User: The target is a HEPN domain-containing protein from Verrucomicrobiota, possibly just one domain of it.

Target sequence: MFFAASDMEGIQTLAAKQMSYWMCQSKLAEALEKILKAELIRLGWLLEKTHDLQRLGGELQARGSDLAATVRPLCNALAEVYFSHRYPGFDLEEENWPELDGWVAQIAVLLTTVQGRLPPVVSE

Starting minibinder: SSERERRLIQEASDAVYALSEYIEIKELFGGPVDPAFVEHRRRRIEEFEAAGIDSPELAELIRQARELLAILQRALQQ

The two are predicted to dock like this:
């Protein structure tokens, strides 16, 4: 199963058309969350229900992951996604497609990196 | 009593969510199932069962959690 490959292709298509900026941002936050959780699980973390990207980034840094320097800025940038969509006035921020394109590129690299660290499930 | 029941329902709901998400992450990224995670969730389910709360909502959440736990337990046996 290639969740992130399929999702990343969808986001890349929408971003190329500059369509659905906020949905792309939300999907990137979801992708980052899953990537962080996968790496944390590899490092021995017992999965908890959370959408707190800044907490997840902090957990990664506390466990000495070499990815911490790359993920912390992304966590900070995407941390408010779950908050901003709950308040109508908060969504007045301007769309920034060059910034989103940068996020797409960085998260795609992180996905490939973390997938390469986890062996395929042979018995599944 | 009503507050205790609401708290247990929330905790059981969180357990169903955590089990479901763990399975999803293993499907997406692979890697072996962690026995410590499975044991942690098994103990939590037993605590929910031991609470003695007569709640159809809690009972349904416990049933769902047990189904998801069984998936992970089967994966550990492989």
């Amino acid at each position: 199963m290639f969740f992130a490959a399929s999702d990343m292709e969808g986001i890349q298509t929408l971003a190329a058309k500059q369509m659905s900026y906020w949905m792309c941002q939300s999907k990137l936050a979801e992708a980052l969350e899953k990537i962080l959780k996968a790496e944390l699980i590899r490092l021995g973390w017992l999965l908890e229900k959370t959408h707190d990207l800044q907490r997840l980034g902090g957990e990664l840094q506390a466990r000495g992951s070499d990815l911490a320097a790359t993920v912390r800025p992304l966590c900070n940038a995407l941390a408010e996604v779950y908050f901003s969509h709950r308040y109508p006035g908060f969504d007045l921020e301007e769309e920034n497609w060059p910034e989103l394109d940068g996020w797409v590129a960085q998260i795609a690299v992180l996905l490939t990196t973390v997938q390469g660290r986890l062996p395929p499930v042979v018995s599944e | 009593s009503s507050e205790r029941e609401r708290r247990l329902i929330q905790e059981a709901s969180d357990a169903v969510y955590a089990l479901s998400e763990y399975i999803e992450i293993k499907e997406l990224f692979g890697g072996p199932v962690d026995p410590a995670f499975v044991e942690h969730r098994r103990r939590r389910i037993e605590e929910f069962e031991a609470a003695g709360i007569d709640s159809p909502e809690l009972a349904e959440l416990i049933r769902q959690a047990r189904e998801l736990l069984a998936i992970l337990q089967r994966a550990l046996q492989q």

Model: Every structure described here, and every gain, loss or lack of change, is a computational estimate rather than a measurement.

User: The first round is Asp14Leu. Asp14, in the binder's first helix, forms a salt bridge with target Lys49. What happens?

Model: The substitution is predicted to destabilize the complex greatly, and no reliable binding arrangement emerges. Leucine cannot pair with lysine's positive charge, so the lost salt bridge is the likely cause.

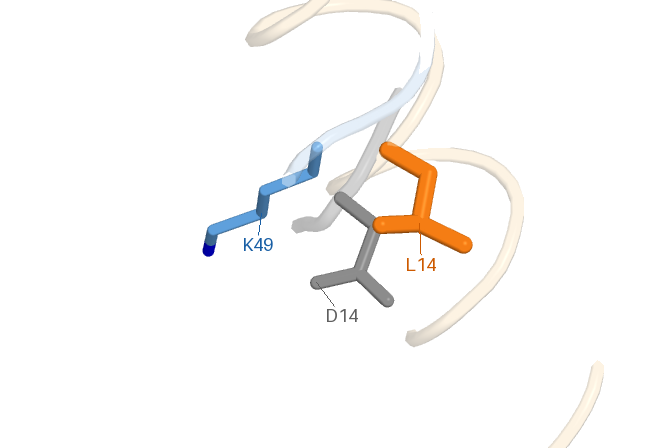
Asp14Leu beside target Lys49, with the old side chain gray, the new one orange and target residues blue. The close-ups each come from a single predicted structure, whose polar contacts are dashed; the text follows the consensus of the predictions, so the two can differ.

User: What about Glu21Asp? In the same helix, Glu21 lies against target Lys37 and Leu47, pairs with Lys37's charge, and sits near the negative Glu33.

Model: It ranks higher and becomes the incumbent. Asp21 remains near Glu33 but forms salt bridges with both Lys34 and Lys37, while binder Tyr17 settles against target His51. The shorter side chain may position its charge better between the lysines.

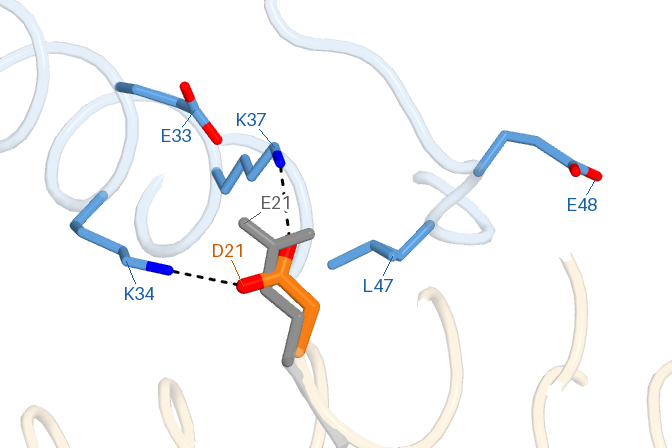
Glu21Asp with target Glu33, Lys34, Lys37 and Leu47.

User: Next is Asp21Glu+Arg41Leu, which restores the glutamate and replaces a second-helix arginine that hydrogen-bonds to the backbone of target Leu47.

Model: This is predicted to bind worse. Glu21 reaches both lysines, but Leu41 makes no lasting contact, and binder Asp14 and Tyr17 stop resting against target Lys49 and His51, respectively. Undoing the earlier gain probably contributes, so the cost of losing arginine's hydrogen bond is uncertain.

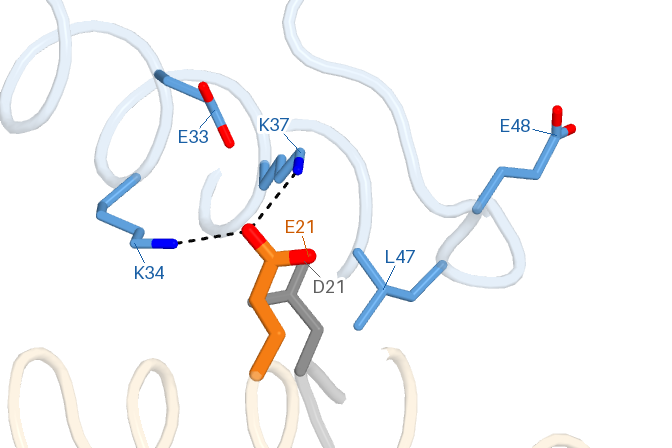
Asp21Glu with target Glu33, Lys34, Lys37 and Leu47.

User: And Phe37Tyr+Arg44Asn? In the second helix, Phe37 rests on target Leu46 and Leu47, while Arg44 has no consistent partner.

Model: The modelled interface improves, and both substitutions are carried forward. Tyr37 keeps the leucine contacts and adds a hydrogen bond to Leu47's backbone, while Asn44 stays clear of the target. Binder Ala18 now meets target Glu48, and binder His40 meets Leu46. This round alone cannot assign the credit.

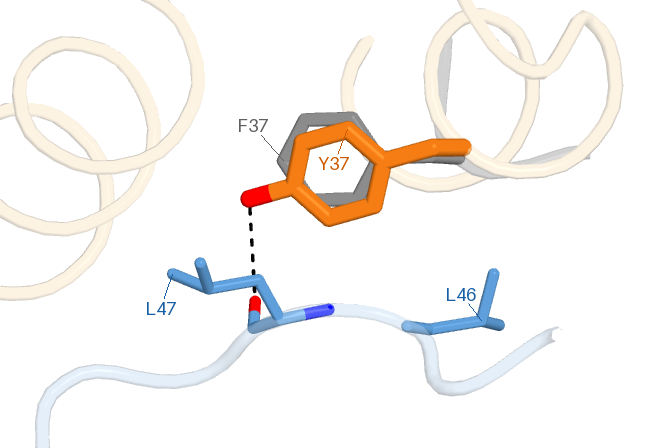
Phe37Tyr with target Leu46 and Leu47.

User: How does Asp14Arg+Phe29His fare? Asp14 pairs with target Lys49. Phe29, ending the first helix, nestles among target Lys34, Ile35, Ala38, Leu111, Val114, Gln115 and Leu118.

Model: It ranks far lower, and the binder docks differently. Arg14 has no stable partner, and His29 lies against target Tyr82, with hydrogen bonds to Ser26 and Arg86. Either charge repulsion from Lys49 or a more polar ring in a greasy pocket could disfavor the original arrangement.

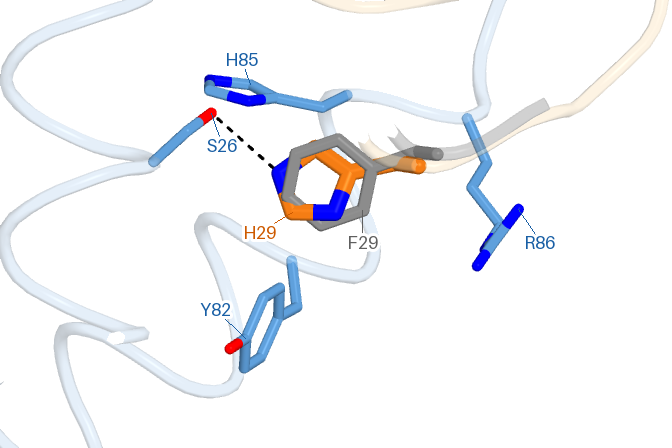
Phe29His with target Ser26, Tyr82, His85 and Arg86, the old binder superimposed on the new pose.

User: Now Tyr22His+Ile25Trp, both in the first helix. Tyr22 touches target Ile41 and Leu47, and Ile25 touches Lys37, Ala38 and Ile41.

Model: The pair is predicted to be strongly deleterious, leaving the binder's placement uncertain. Histidine offers less hydrophobic surface and tryptophan may not fit against the target helix, but their effects cannot be separated.

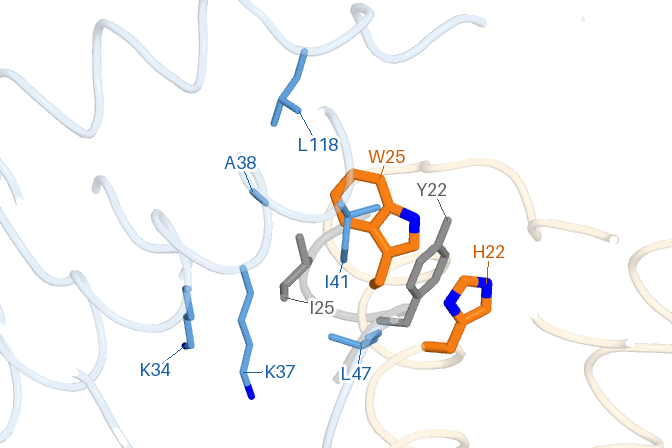
Tyr22His+Ile25Trp with target Lys37, Ala38, Ile41 and Leu47.

User: What of Tyr22Phe+Phe29Ile? That changes the ring lying on target Ile41 and Leu47, and the ring in the pocket around Ile35 and Leu111.

Model: It is predicted to bind much worse, with no convincing docking. Isoleucine may fill the pocket poorly despite being hydrophobic, though losing Tyr22's hydroxyl could also matter.

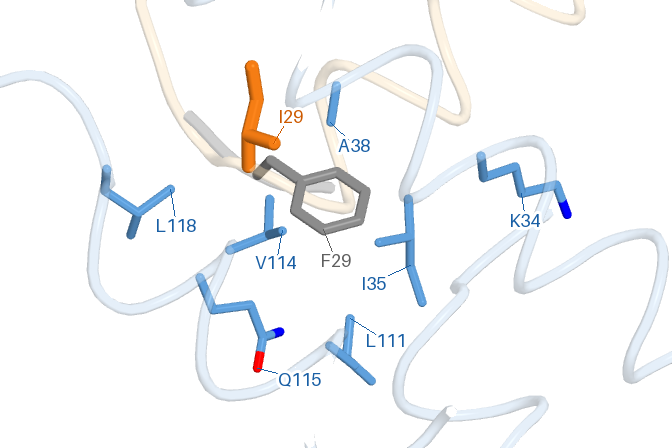
Phe29Ile with target Ile35, Ala38, Leu111, Val114 and Leu118.

User: The next round is Ala18Ile, where the first helix touches target Glu48.

Model: The modelled interface deteriorates sharply. Ile18 contacts target Leu47 and Lys49, and binder Ile25 also reaches Leu47. However, binder His40 leaves Leu46, and Arg41 loses its hydrogen bond to Leu47. The added bulk probably wedges this target loop away from the second helix.

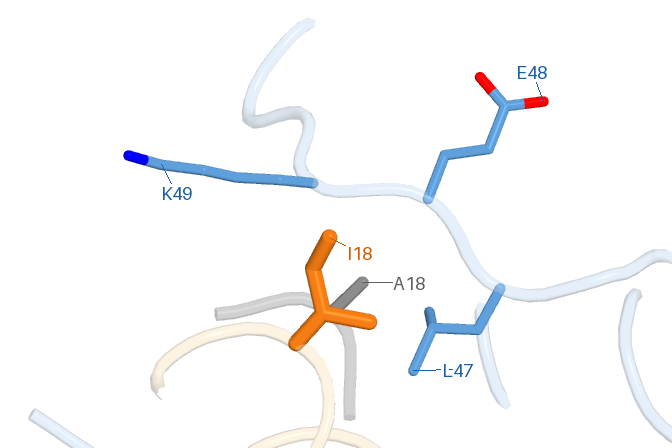
Ala18Ile with target Leu47, Glu48 and Lys49.

User: And Glu24Trp+Ile25Val? Glu24 forms a salt bridge with target Lys34, and its neighbor Ile25 lies on Lys37, Ala38 and Ile41.

Model: This ranks far below the incumbent and yields no dependable pose. Tryptophan removes a charge pair and valine shortens a hydrophobic contact, so either could be responsible.

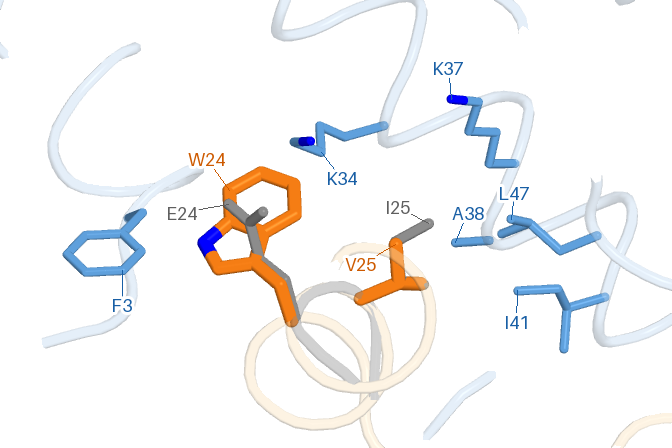
Glu24Trp+Ile25Val superimposed on the earlier pose, with target Lys34, Lys37, Ala38 and Ile41.

User: What does Phe29Glu do by itself, in the pocket lined by target Ile35, Leu111 and Val114?

Model: It is predicted to destabilize the complex severely, and the binder finds no clear position. Burying a carboxylate among nonpolar side chains is probably costly, even with target Lys34 nearby.

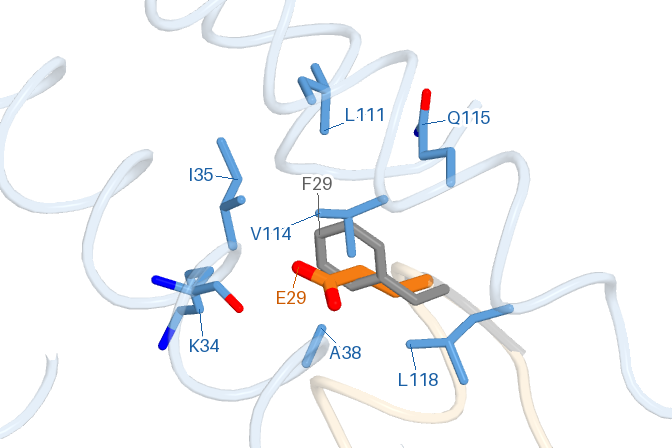
Phe29Glu superimposed on the earlier pose, with target Lys34, Ile35, Leu111 and Val114.

User: One position earlier is Leu28Glu. In the incumbent, Leu28 leans on target Phe2, Phe3 and Ala4.

Model: This is predicted to be beneficial and gives a new incumbent. Glu28 still touches Phe3 and Ala4, hydrogen-bonds to the backbone of Ala4 and Ala5, and pairs with Lys34. A target helix begins at Ala4, and its exposed backbone NH groups likely suit a carboxylate. That apparently outweighs binder Asp21 and Phe29 losing their Lys34 contacts, and Tyr22 losing Leu47.

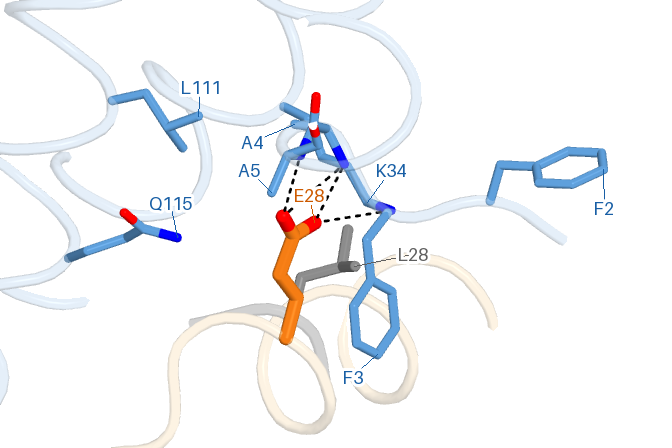
Leu28Glu with target Phe2, Phe3, Ala4, Ala5 and Lys34.

User: How about Gly30Phe+His40Asp? Gly30, in the loop after the first helix, has no regular target contact, while His40 rests on target Leu46.

Model: The pair ranks much lower, with no trustworthy arrangement. The turn may need glycine's flexibility, or aspartate may be a poor neighbor for leucine. Neither is tested alone.

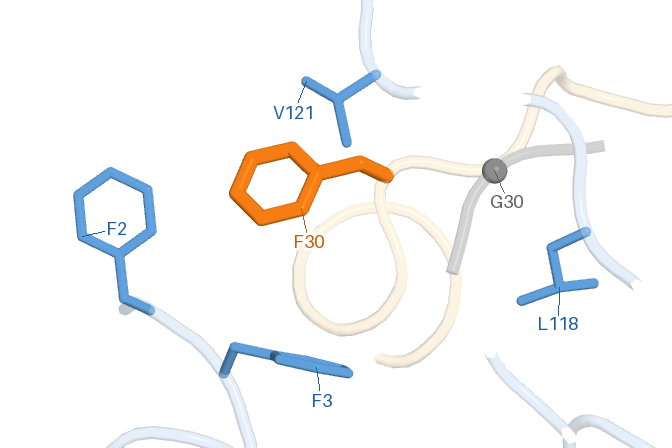
Gly30Phe with target Phe2, Phe3, Leu118 and Val121.

User: Then Phe29Tyr. Phe29 currently touches target Ile35, Ala38, Leu111, Val114 and Gln115.

Model: It is predicted to bind worse. Tyr29 stays in the pocket but trades Ile35 for Leu118, and binder Glu28 loses its salt bridge with target Lys34. The hydroxyl probably shifts the ring without gaining a hydrogen bond in return.

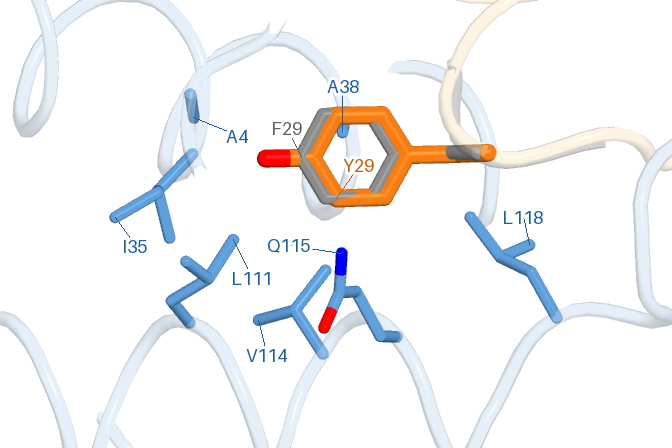
Phe29Tyr with target Ile35, Ala38, Leu111, Val114 and Leu118.

User: What about Glu27Asp+Phe29Arg? Glu27, late in the first helix, touches target Phe3, and Phe29 occupies that same pocket.

Model: The modelled interface deteriorates drastically, and no pose is well supported. A charge in the pocket is the likelier cause, given the glutamate result there, although shortening Glu27 may contribute.

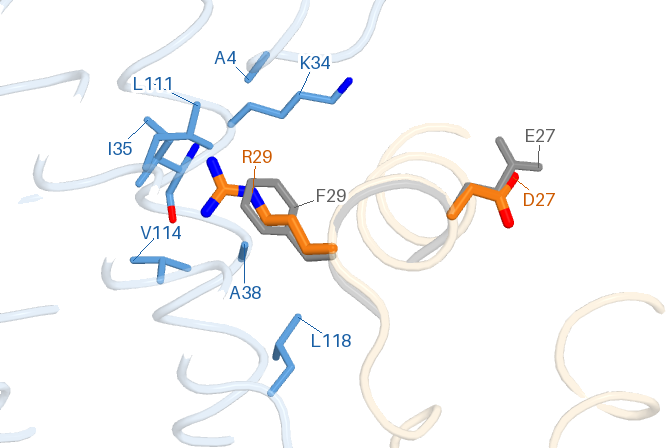
Glu27Asp+Phe29Arg superimposed on the earlier pose, with target Ala4, Ile35, Leu111 and Val114.

User: And Asp34Lys? This binder loop residue only grazes target Gly44 and Leu46.

Model: It is predicted to be neutral, so the incumbent stays. The new lysine touches target Ile41 and hydrogen-bonds to Arg42's backbone. Binder Asp21 and Tyr22 regain Leu47 and Glu27 reaches Met1, but Glu28 loses its salt bridge. The changes may cancel, or this peripheral position may matter little.

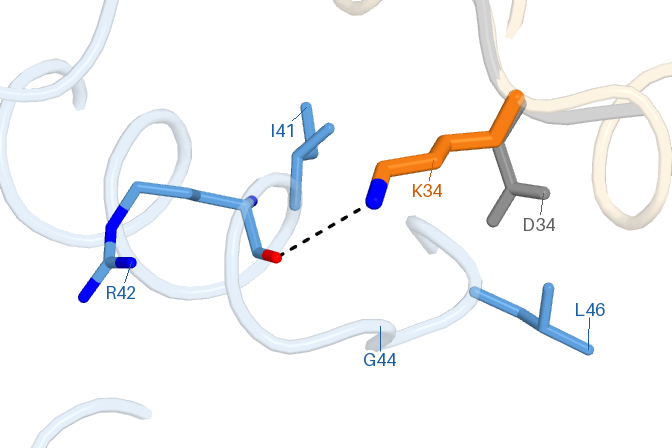
Asp34Lys with target Ile41, Arg42, Gly44 and Leu46.

User: What happens with Tyr37Phe? Tyr37 rests on target Leu46 and Leu47 and hydrogen-bonds to Leu47's backbone.

Model: It ranks about the same and is not kept. Phe37 retains both leucine contacts without the hydrogen bond, and binder Asp21 and Tyr22 regain Leu47. The hydroxyl therefore seems dispensable here. Arg44Asn may have contributed to the earlier gain, though the contacts do not show how.

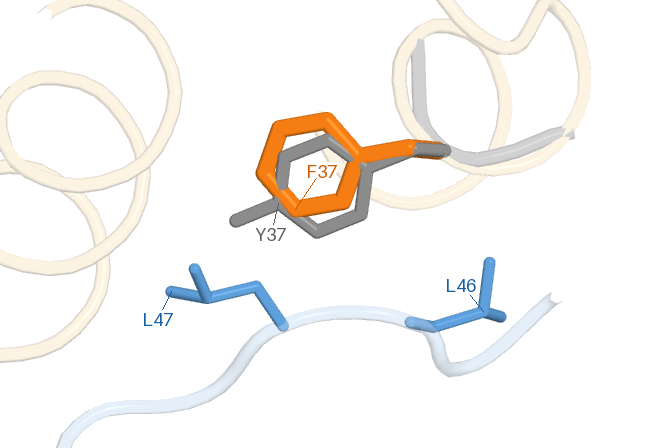
Tyr37Phe with target Leu46 and Leu47.

User: Which design is best overall?

Model: The one carrying Glu21Asp+Leu28Glu+Phe37Tyr+Arg44Asn. It ranks far higher than the start, and its interface is predicted with confidence.

Its sequence is: SSERERRLIQEASDAVYALSDYIEIKEEFGGPVDPAYVEHRRRNIEEFEAAGIDSPELAELIRQARELLAILQRALQQ

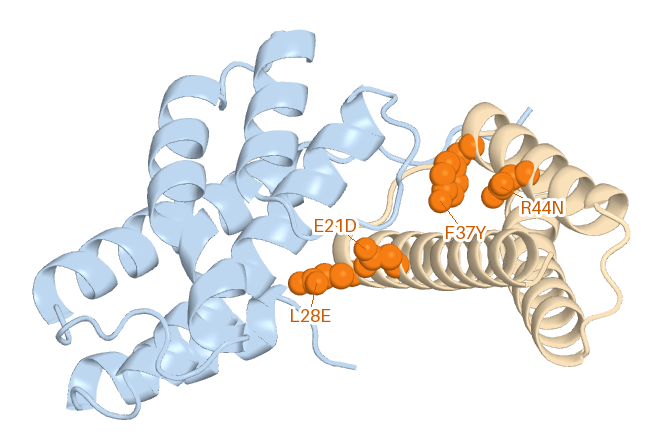
The final complex, with the target pale blue, the binder pale orange and side chains that differ from the start as orange spheres.

User: What does this target want from a binder?

Model: The predictions favor a hydrophobic anchor accompanied by acidic side chains. Binder Phe29 fills the pocket around target Ile35, Ala38, Leu111 and Val114, and even tyrosine ranks lower there. Asp14 pairs with target Lys49, Asp21 with Lys37, and Glu28 meets the backbone of Ala4 and Ala5.

They also favor a small residue at binder position 18 and accept phenylalanine or tyrosine at 37, against target Leu46 and Leu47. Binder Tyr22 and Ile25 cover target Ile41, Glu24 pairs with Lys34, and His40 and Arg41 hold the Leu46 and Leu47 loop. These look worth keeping, though they are only changed in combinations.

The predictions argue against removing the negative charge at binder position 14, adding bulk at 18, or putting polar or charged groups at 29.